Student: The target is a PPC domain-containing protein from Actinomycetota: MKVHRYQPGSIHLIRADAGDDLVGFITRYAADNGIKAAWFTYLGAVQFASLRYYDQISREYRDFTIDQRLEILSGVGNVSLLHGEPFVHTHAVLADADGHAFGGHVNTGSIVWALEIRLEEFSGDPPARLFDEPTGLSLWGDDGPEA

The starting nanobody, numbered sequentially like the target: QVQLVESGGGPVEAGGSLRLSCAASGRTFDLYIIAWFRQAPGKEREFLSVLFGITGSSSIADSVKGRFTMSRDPAKITVYLQMNGLKPEDTAVYYCAAAEYDPFVPPDDPSGYQDWGQGTQVTVSS

Co-folded model of the target and the binder:
């Protein structure tokens, strides 16, 4: 178990533009505003989804795309540090015109049609991600200093 | 994928400077991580620097910190490695490498980069 405790920081209500890269937009926003620790949720629509699945047996990512316009029913993610950079980790549930749902880890290449984000910034030392041998994932490491 | 072309290498006297360039073939680096590596004869590729295309920030390996800096052009189609205070030990083939943004790729591991330039020779005479 790894625990990071924070005081609340600013809440940001953010709208991206059509054509923005979903992950790239949030990552750039975090970097430009010095945001290194945050939780966010979003909704909207994409023109194209680029998604990822982690195979827990092979410990490899499987990338896949959905080349169609989709509703973002629910998106959730966080900002932390990976290799000293703001890293956006986000998953979404997306739906087609018939209401069939898809989802996964959201990669770069997911192109926004509409995107509305609530981001809650945390005050304190940001969590840094380190390789976790039991899972093969880059996960939050040991506790930072108290805020 | 991007095609990468390095330039700016050549002979230089010890204590001199060179600026290497790495150009993408008609594409921007704004969704990529871009790194400089070098390889001296009989040695493995050594990580020198990385630029994170989304943020524009860069990191320099400790072995060359204070002498080398990395930057990019405003159009985000070229990255540069400014090399100052060159030593004979800096003689190597210098490569740029790129990967699409994948935050799980260690920036100093050459196996994480899909696209490589052909390299440019830097020769530092004493």
């Amino acid at each position: 178990m790894k625990v990071h405790r924070y005081q609340p920081g600013s809440i940001h209500l953010i709208r991206a533009d059509a054509g923005d890269d979903l992950v790239g937009f949030i990552t750039r926003y975090a970097a430009d505003n010095g945001i290194k620790a945050a939780w966010f949720t979003y909704l909207g629509a994409v023109q194209f989804a680029s998604l990822r699945y982690y195979d827990q047996i092979s410990r490899e990512y499987r990338d896949f795309t959905i080349d169609q316009r989709l509703e973002i029913l629910s998106g959730v993610g966080n900002v932390s540090l990976l290799h000293g950079e703001p890293f956006v980790h986000t998953h979404a549930v997306l739906a087609d015109a018939d209401g069939h749902a898809f989802g996964g880890h959201v990669n770069t290449g997911s192109i926004v049609w509409a995107l509305e984000i609530r981001l809650e910034e945390f005050s304190g030392d940001p969590p840094a991600r380190l390789f976790d041998e039991p899972t093969g994932l880059s996960l939050w490491g040991d506790d930072g200093p108290e805020a | 994928q991007v095609q990468l072309v390095e330039s700016g290498g050549g002979p230089v006297e010890a204590g001199g400077s060179l600026r290497l360039s790495c150009a993408a073939s008609g594409r921007t680096f704004d969704l990529y991580i871009i790194a400089w590596f070098r390889q001296a004869p009989g040695k493995e590729r050594e990580f020198l620097s990385v630029l994170f295309g989304i943020t524009g920030s860069s990191s320099i390996a400790d072995s060359v910190k204070g002498r080398f800096t990395m930057s990019r052009d405003p159009a985000k189609i070229t990255v540069y490695l400014q090399m100052n205070g060159l030593k004979p030990e800096d003689t190597a083939v210098y490569y740029c490498a790129a990967a699409e943004y994948d935050p799980f790729v260690p920036p100093d591991d050459p196996s994480g980069y899909q696209d490589w330039g052909q390299g440019t020779q830097v020769t530092v005479s004493s």

Tutor: The structures and effects we discuss are computed, not measured, and real binding may differ.

Student: Take the binder's F to Y at position 52, T to S at 55, S to G at 57 and D to T at 102. Is predicted binding better or worse than at the start?

Tutor: Worse, with no reliable placement on the target. Originally, F52 in CDR2 packs against target E85, while T55 and S57 hydrogen-bond to it. D102 in CDR3 forms a salt bridge with target R52. Glycine cannot offer serine's hydroxyl, and threonine lacks aspartate's charge, so both anchors may suffer.

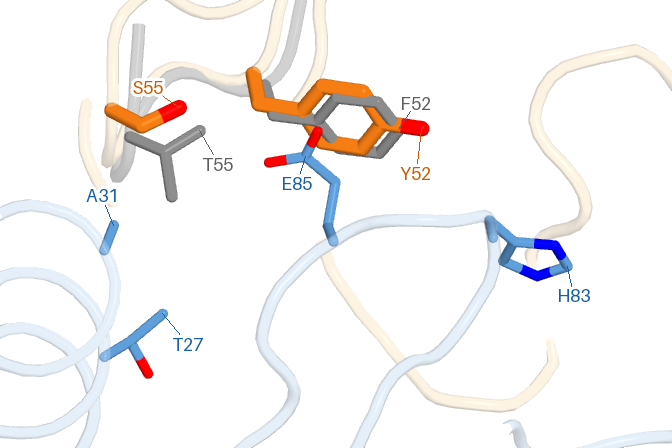
Binder substitutions T55S and F52Y, overlaid on the earlier pose near target A31 and E85, with old side chains gray, new ones orange and target residues blue. The close-ups each come from a single predicted structure, whose polar contacts are dashed; a bond that most other predictions lack is treated as absent in the text.

Student: Classify L to H at position 31, F to L at 52, P to W at 103 and F to W at 104: affinity-enhancing, affinity-reducing or neutral?

Tutor: Predicted affinity-reducing, and the pose is uncertain. The starting L31 in CDR1 touches target D21, P103 rests on target L82 and F87, and F104 meets target Y61, H105 and S138. Two adjacent tryptophans may be too bulky there.

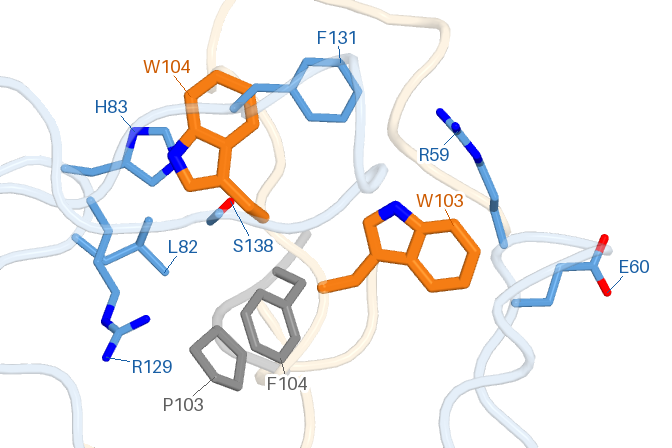
Binder F104W and P103W beside target L82, H83 and S138.

Student: What happens with T to E at position 55, S to G at 57, P to V at 103 and V to L at 105?

Tutor: Predicted binding weakens, and no convincing complex emerges. Binder V105 only grazes target H83. The likelier trouble is at target E85, which loses both hydroxyl partners and could repel the incoming glutamate.

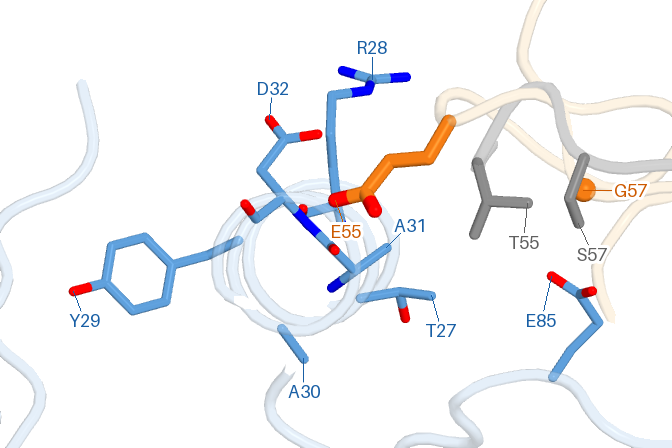
Binder T55E and S57G, overlaid on the earlier pose near target A31 and E85.

Student: Suppose we introduce D to F at position 30, I to Y at 54, D to L at 102 and P to L at 103?

Tutor: Binding would probably weaken, and the docking is unresolved. Binder D30 hardly reaches the target, but I54 fits against G24 and T27 on a target helix, its backbone bonding to R28. Tyrosine might crowd that spot, and leucine at 102 cannot form a salt bridge.

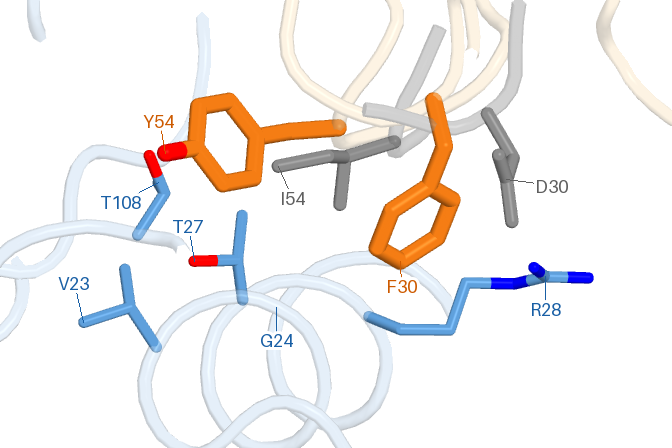
Binder I54Y and D30F beside target G24, T27 and R28.

Student: Say we engineer L to H at position 31, I to F at 54, D to S at 102 and V to A at 105. Gain, loss or no real change?

Tutor: A predicted loss, without a trustworthy pose. Again a ring replaces binder I54 and the charge at 102 disappears, though neither can be blamed alone. The starting design remains the running best.

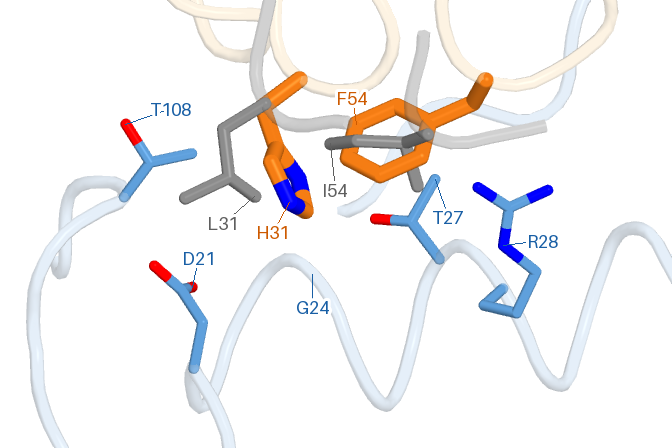
Binder I54F and L31H beside target D21, G24 and T27.

Student: Does P to Y at position 103 leave binding better or worse than the running best?

Tutor: Far better, by prediction, so this becomes the running best. Proline lay on target L82 and F87; tyrosine instead hydrogen-bonds to target D63, and binder F104 moves onto that hydrophobic pair. Binder D102 trades its salt bridge for a backbone bond to target R52 and contacts with target N107 and T108. The benefit may come from this wider rearrangement.

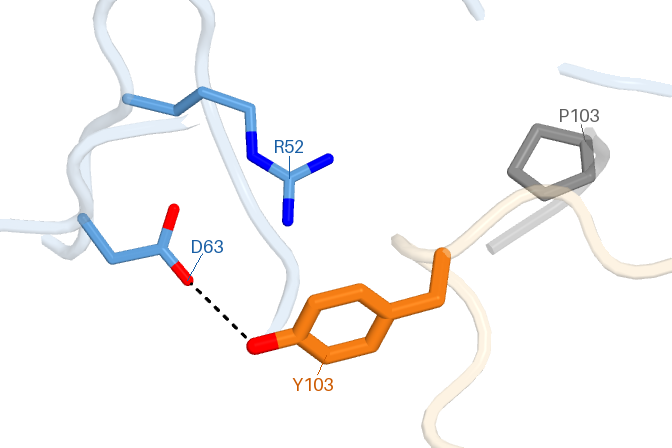
Binder P103Y near target R52 and D63, with the old binder overlaid on the new pose.

Student: How would you classify D to G at position 30, Y to N at 101, D to Q at 102 and P to N at 106?

Tutor: Neutral in the prediction, so the running best stays. Binder Y101 touched target V23, T27, F87 and T108; the smaller asparagine keeps only T108. Binder Q102, however, reaches target F87 and hydrogen-bonds to H105 and the V88 backbone, perhaps compensating. Position 106 still touches target H83, and 30 has no lasting contact.

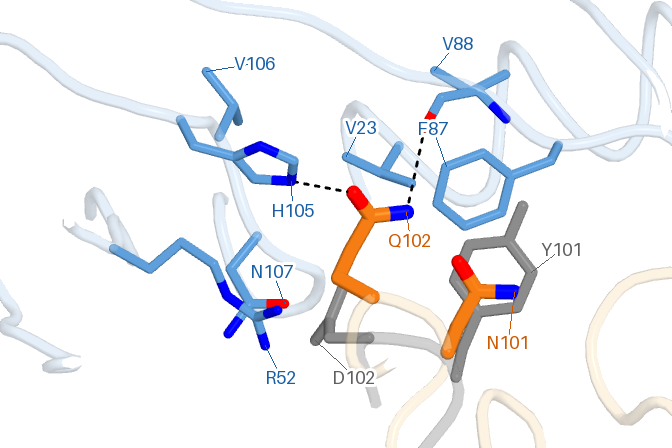
Binder D102Q and Y101N among target R52, F87, V88 and H105.

Student: What if we go with D to N at position 30, E to Q at 100, Y to E at 103 and F to Q at 104?

Tutor: Predicted binding improves, and all four carry forward. Binder Q104 keeps phenylalanine's contact with target L82 and adds hydrogen bonds to target Y61, S138 and, through its backbone, H83. That may outweigh position 103 losing its bond to target D63. Binder Q100 brushes D63 too, where a neutral amide should be more comfortable than an acid.

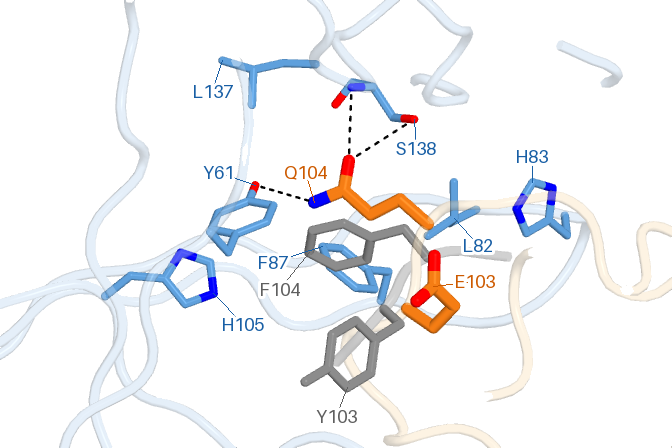
Binder F104Q and Y103E among target Y61, L82, H83 and S138.

Student: Suppose we make Y to L at position 32, A to G at 99, Y to F at 101 and Q to V at 104?

Tutor: Binding would likely improve, giving a new running best. Binder Y101 had only glancing contacts, whereas F101 settles against target L82, H83, E85 and F87. V104 exchanges glutamine's hydrogen bonds for packing on target Y54 and Y61, and binder E103 now bonds to Y61. Positions 32 and 99 make no stable target contact. Better hydrophobic packing is a plausible explanation.

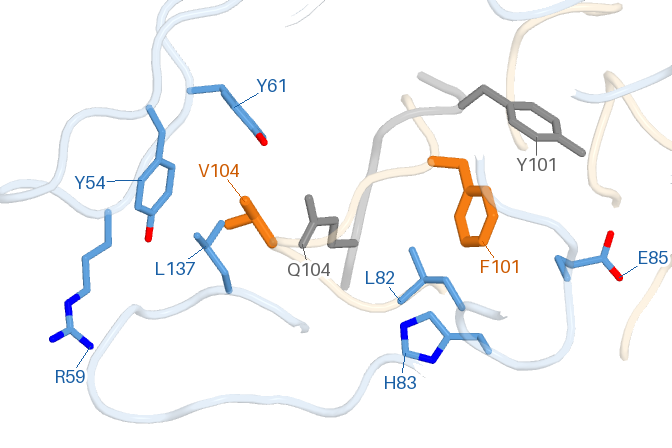
Binder Q104V and Y101F among target Y54, Y61, L82 and H83.

Student: Say we put in I to V at position 54, T to I at 55, F to L at 101 and P to D at 107. Gain, loss or neither?

Tutor: A large predicted loss. On the target helix, binder V54 keeps T27 but loses G24 and R28. I55 leaves target A31 and lacks threonine's hydroxyl for target E85. L101 no longer reaches target H83, although D107 still does. Several small losses of fit may add up.

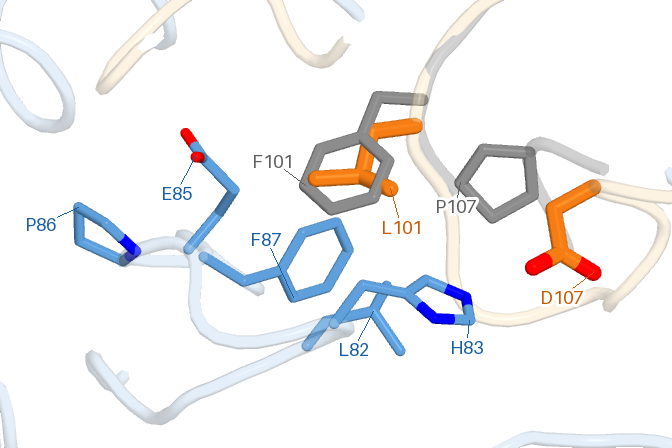
Binder F101L and P107D beside target L82, H83 and F87.

Student: Better or worse with F to Y at position 101, E to Y at 103, D to E at 109 and G to S at 112?

Tutor: Far worse in the model. Binder Y101 bonds to the backbone of target P86 but gives up L82, H83 and E85. Y103 retains the bond to target Y61, yet binder V104 loses target Y54 and Q100 loses target D63. Positions 109 and 112 stay clear of the target. The larger side chains may unseat CDR3.

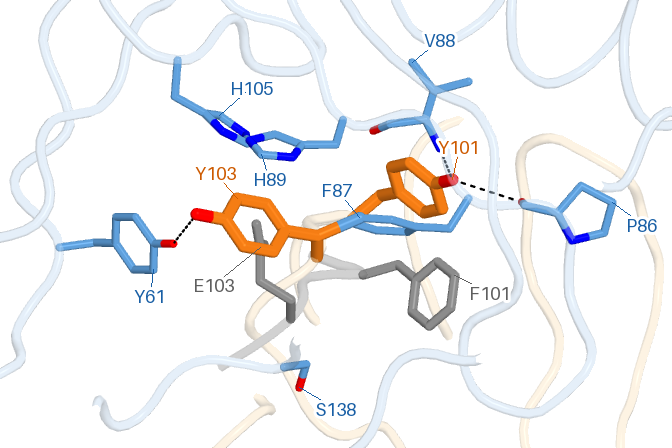
Binder E103Y and F101Y among target Y61, P86, F87 and H89.

Student: Which class fits L to H at position 31, F to K at 52, T to R at 55 and D to M at 102?

Tutor: Strongly affinity-reducing, as predicted, with no dependable pose. Positive charges might seem suited to target E85, but these long side chains replace close packing and a short hydrogen bond. Methionine also forfeits the running best's salt bridge to target R52.

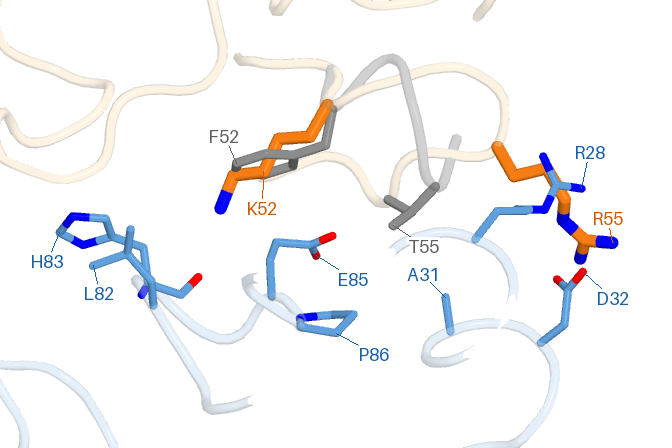
Binder T55R and F52K, overlaid on the earlier pose near target A31 and E85.

Student: What happens with I to V at position 54, F to R at 101, D to N at 102 and P to Q at 106?

Tutor: Predicted binding gets much weaker, and the binder's placement is unclear. Arginine would bring charge to the hydrophobic target pair L82 and F87, while asparagine removes the charge facing target R52. Either could contribute.

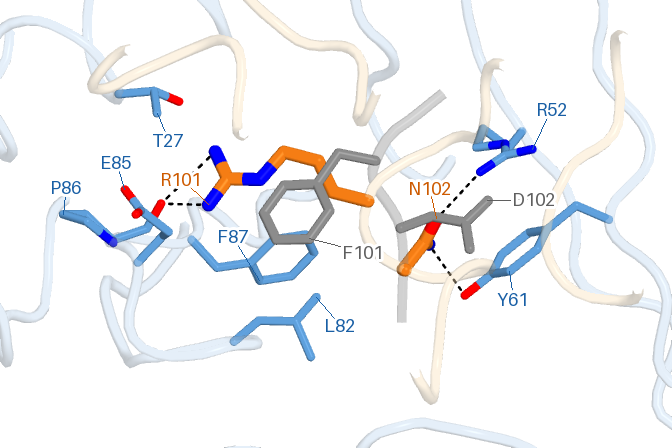
Binder F101R and D102N among target R52, L82 and F87.

Student: Suppose we introduce only P to T at position 106?

Tutor: Binding would probably weaken sharply. Both residues merely skim target H83, so local contacts don't explain it. The pose shifts: binder L31, T55 and Q100 lose target D21, A31 and D63 respectively, and framework R72 approaches the like-charged target R28. Proline may brace this version of the loop, although an earlier version tolerated asparagine among other substitutions.

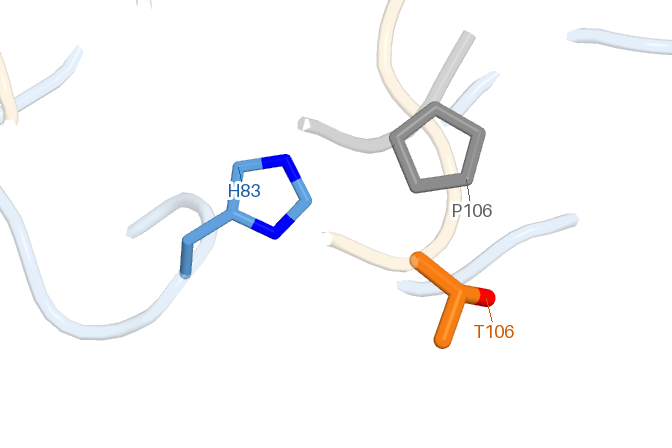
Binder P106T beside target H83.

Student: Say we engineer F to N at position 101. Gain, loss or no real change?

Tutor: A predicted loss. Asparagine only brushes target L82, H83 and F87, where phenylalanine packed, and binder E103 stops packing on target Y61. This single substitution suggests the ring matters in the present arrangement, even though N101 appeared in an earlier neutral variant.

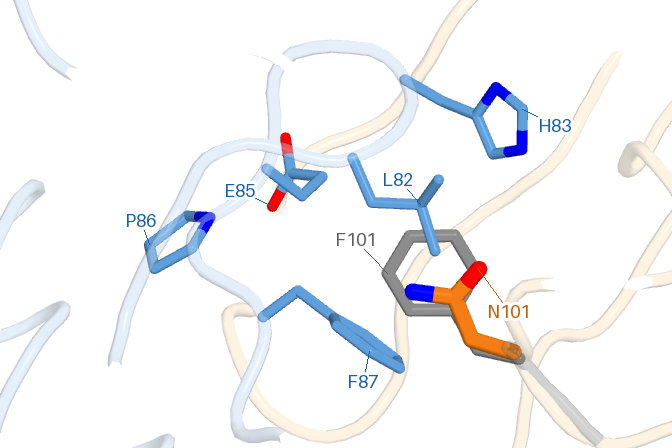
Binder F101N beside target L82, H83 and F87.

Student: Is binding better or worse with F to L at position 52, S to T at 57, Q to R at 100 and E to Y at 103?

Tutor: Predicted far worse, with no settled pose. Binder Q100 hydrogen-bonds to target D63 and N107, and arginine might be repelled by the nearby target R52. Both CDR2 substitutions also alter partners of target E85, so the cause is ambiguous.

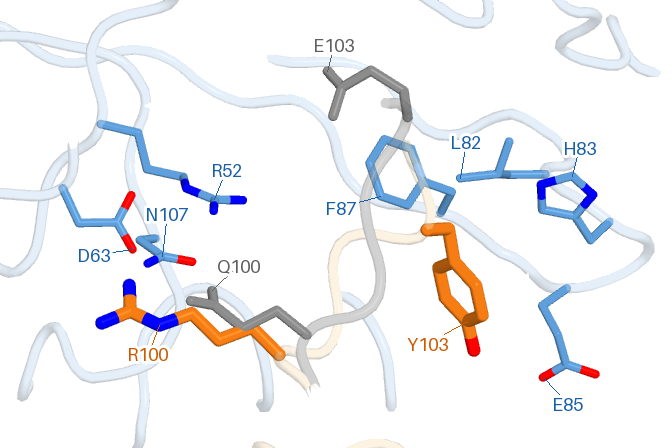
Binder E103Y and Q100R, overlaid on the earlier pose near target R52, D63 and N107.

Student: And how do you classify F to H at position 101, D to I at 102, E to S at 103 and P to L at 106?

Tutor: Predicted to reduce affinity greatly, with no credible docking. Histidine makes the packing ring more polar, isoleucine cannot pair with target R52, and serine may be too short to reach target Y61.

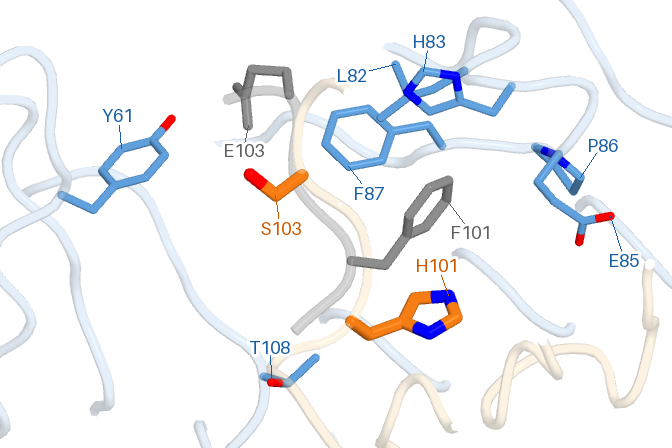
Binder E103S and F101H, overlaid on the earlier pose near target Y61, L82 and F87.

Student: Which design comes out best, and what does this target want?

Tutor: The variant that introduced F101 and V104, with a confidently modelled interface and far better predicted binding than the start: QVQLVESGGGPVEAGGSLRLSCAASGRTFNLLIIAWFRQAPGKEREFLSVLFGITGSSSIADSVKGRFTMSRDPAKITVYLQMNGLKPEDTAVYYCAAGQFDEVVPPDDPSGYQDWGQGTQVTVSS

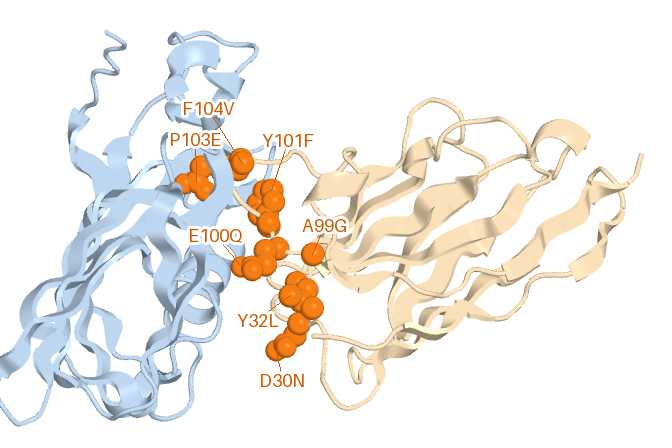
The final complex, target pale blue and binder pale orange, with side chains that differ from the start as orange spheres.

It carries N30, L32, G99, Q100, F101, E103 and V104. In CDR3, the predictions favor an amide at 100 for target D63 and N107, phenylalanine at 101 against target L82, H83 and F87, and aspartate at 102 opposite target R52. They also favor glutamate at 103 bonding to target Y61, a compact hydrophobe at 104 against target Y54 and Y61, and proline at 106.

In CDR2, they favor keeping I54 on the target helix, with F52 and the small hydroxyls of T55 and S57 around target E85. Every variant altering these fares worse, though always with other substitutions present. In the final arrangement, the predictions argue most directly against a small polar residue at 101 or threonine at 106, and more tentatively against bulk or charge in CDR2 and losing the acid at 102.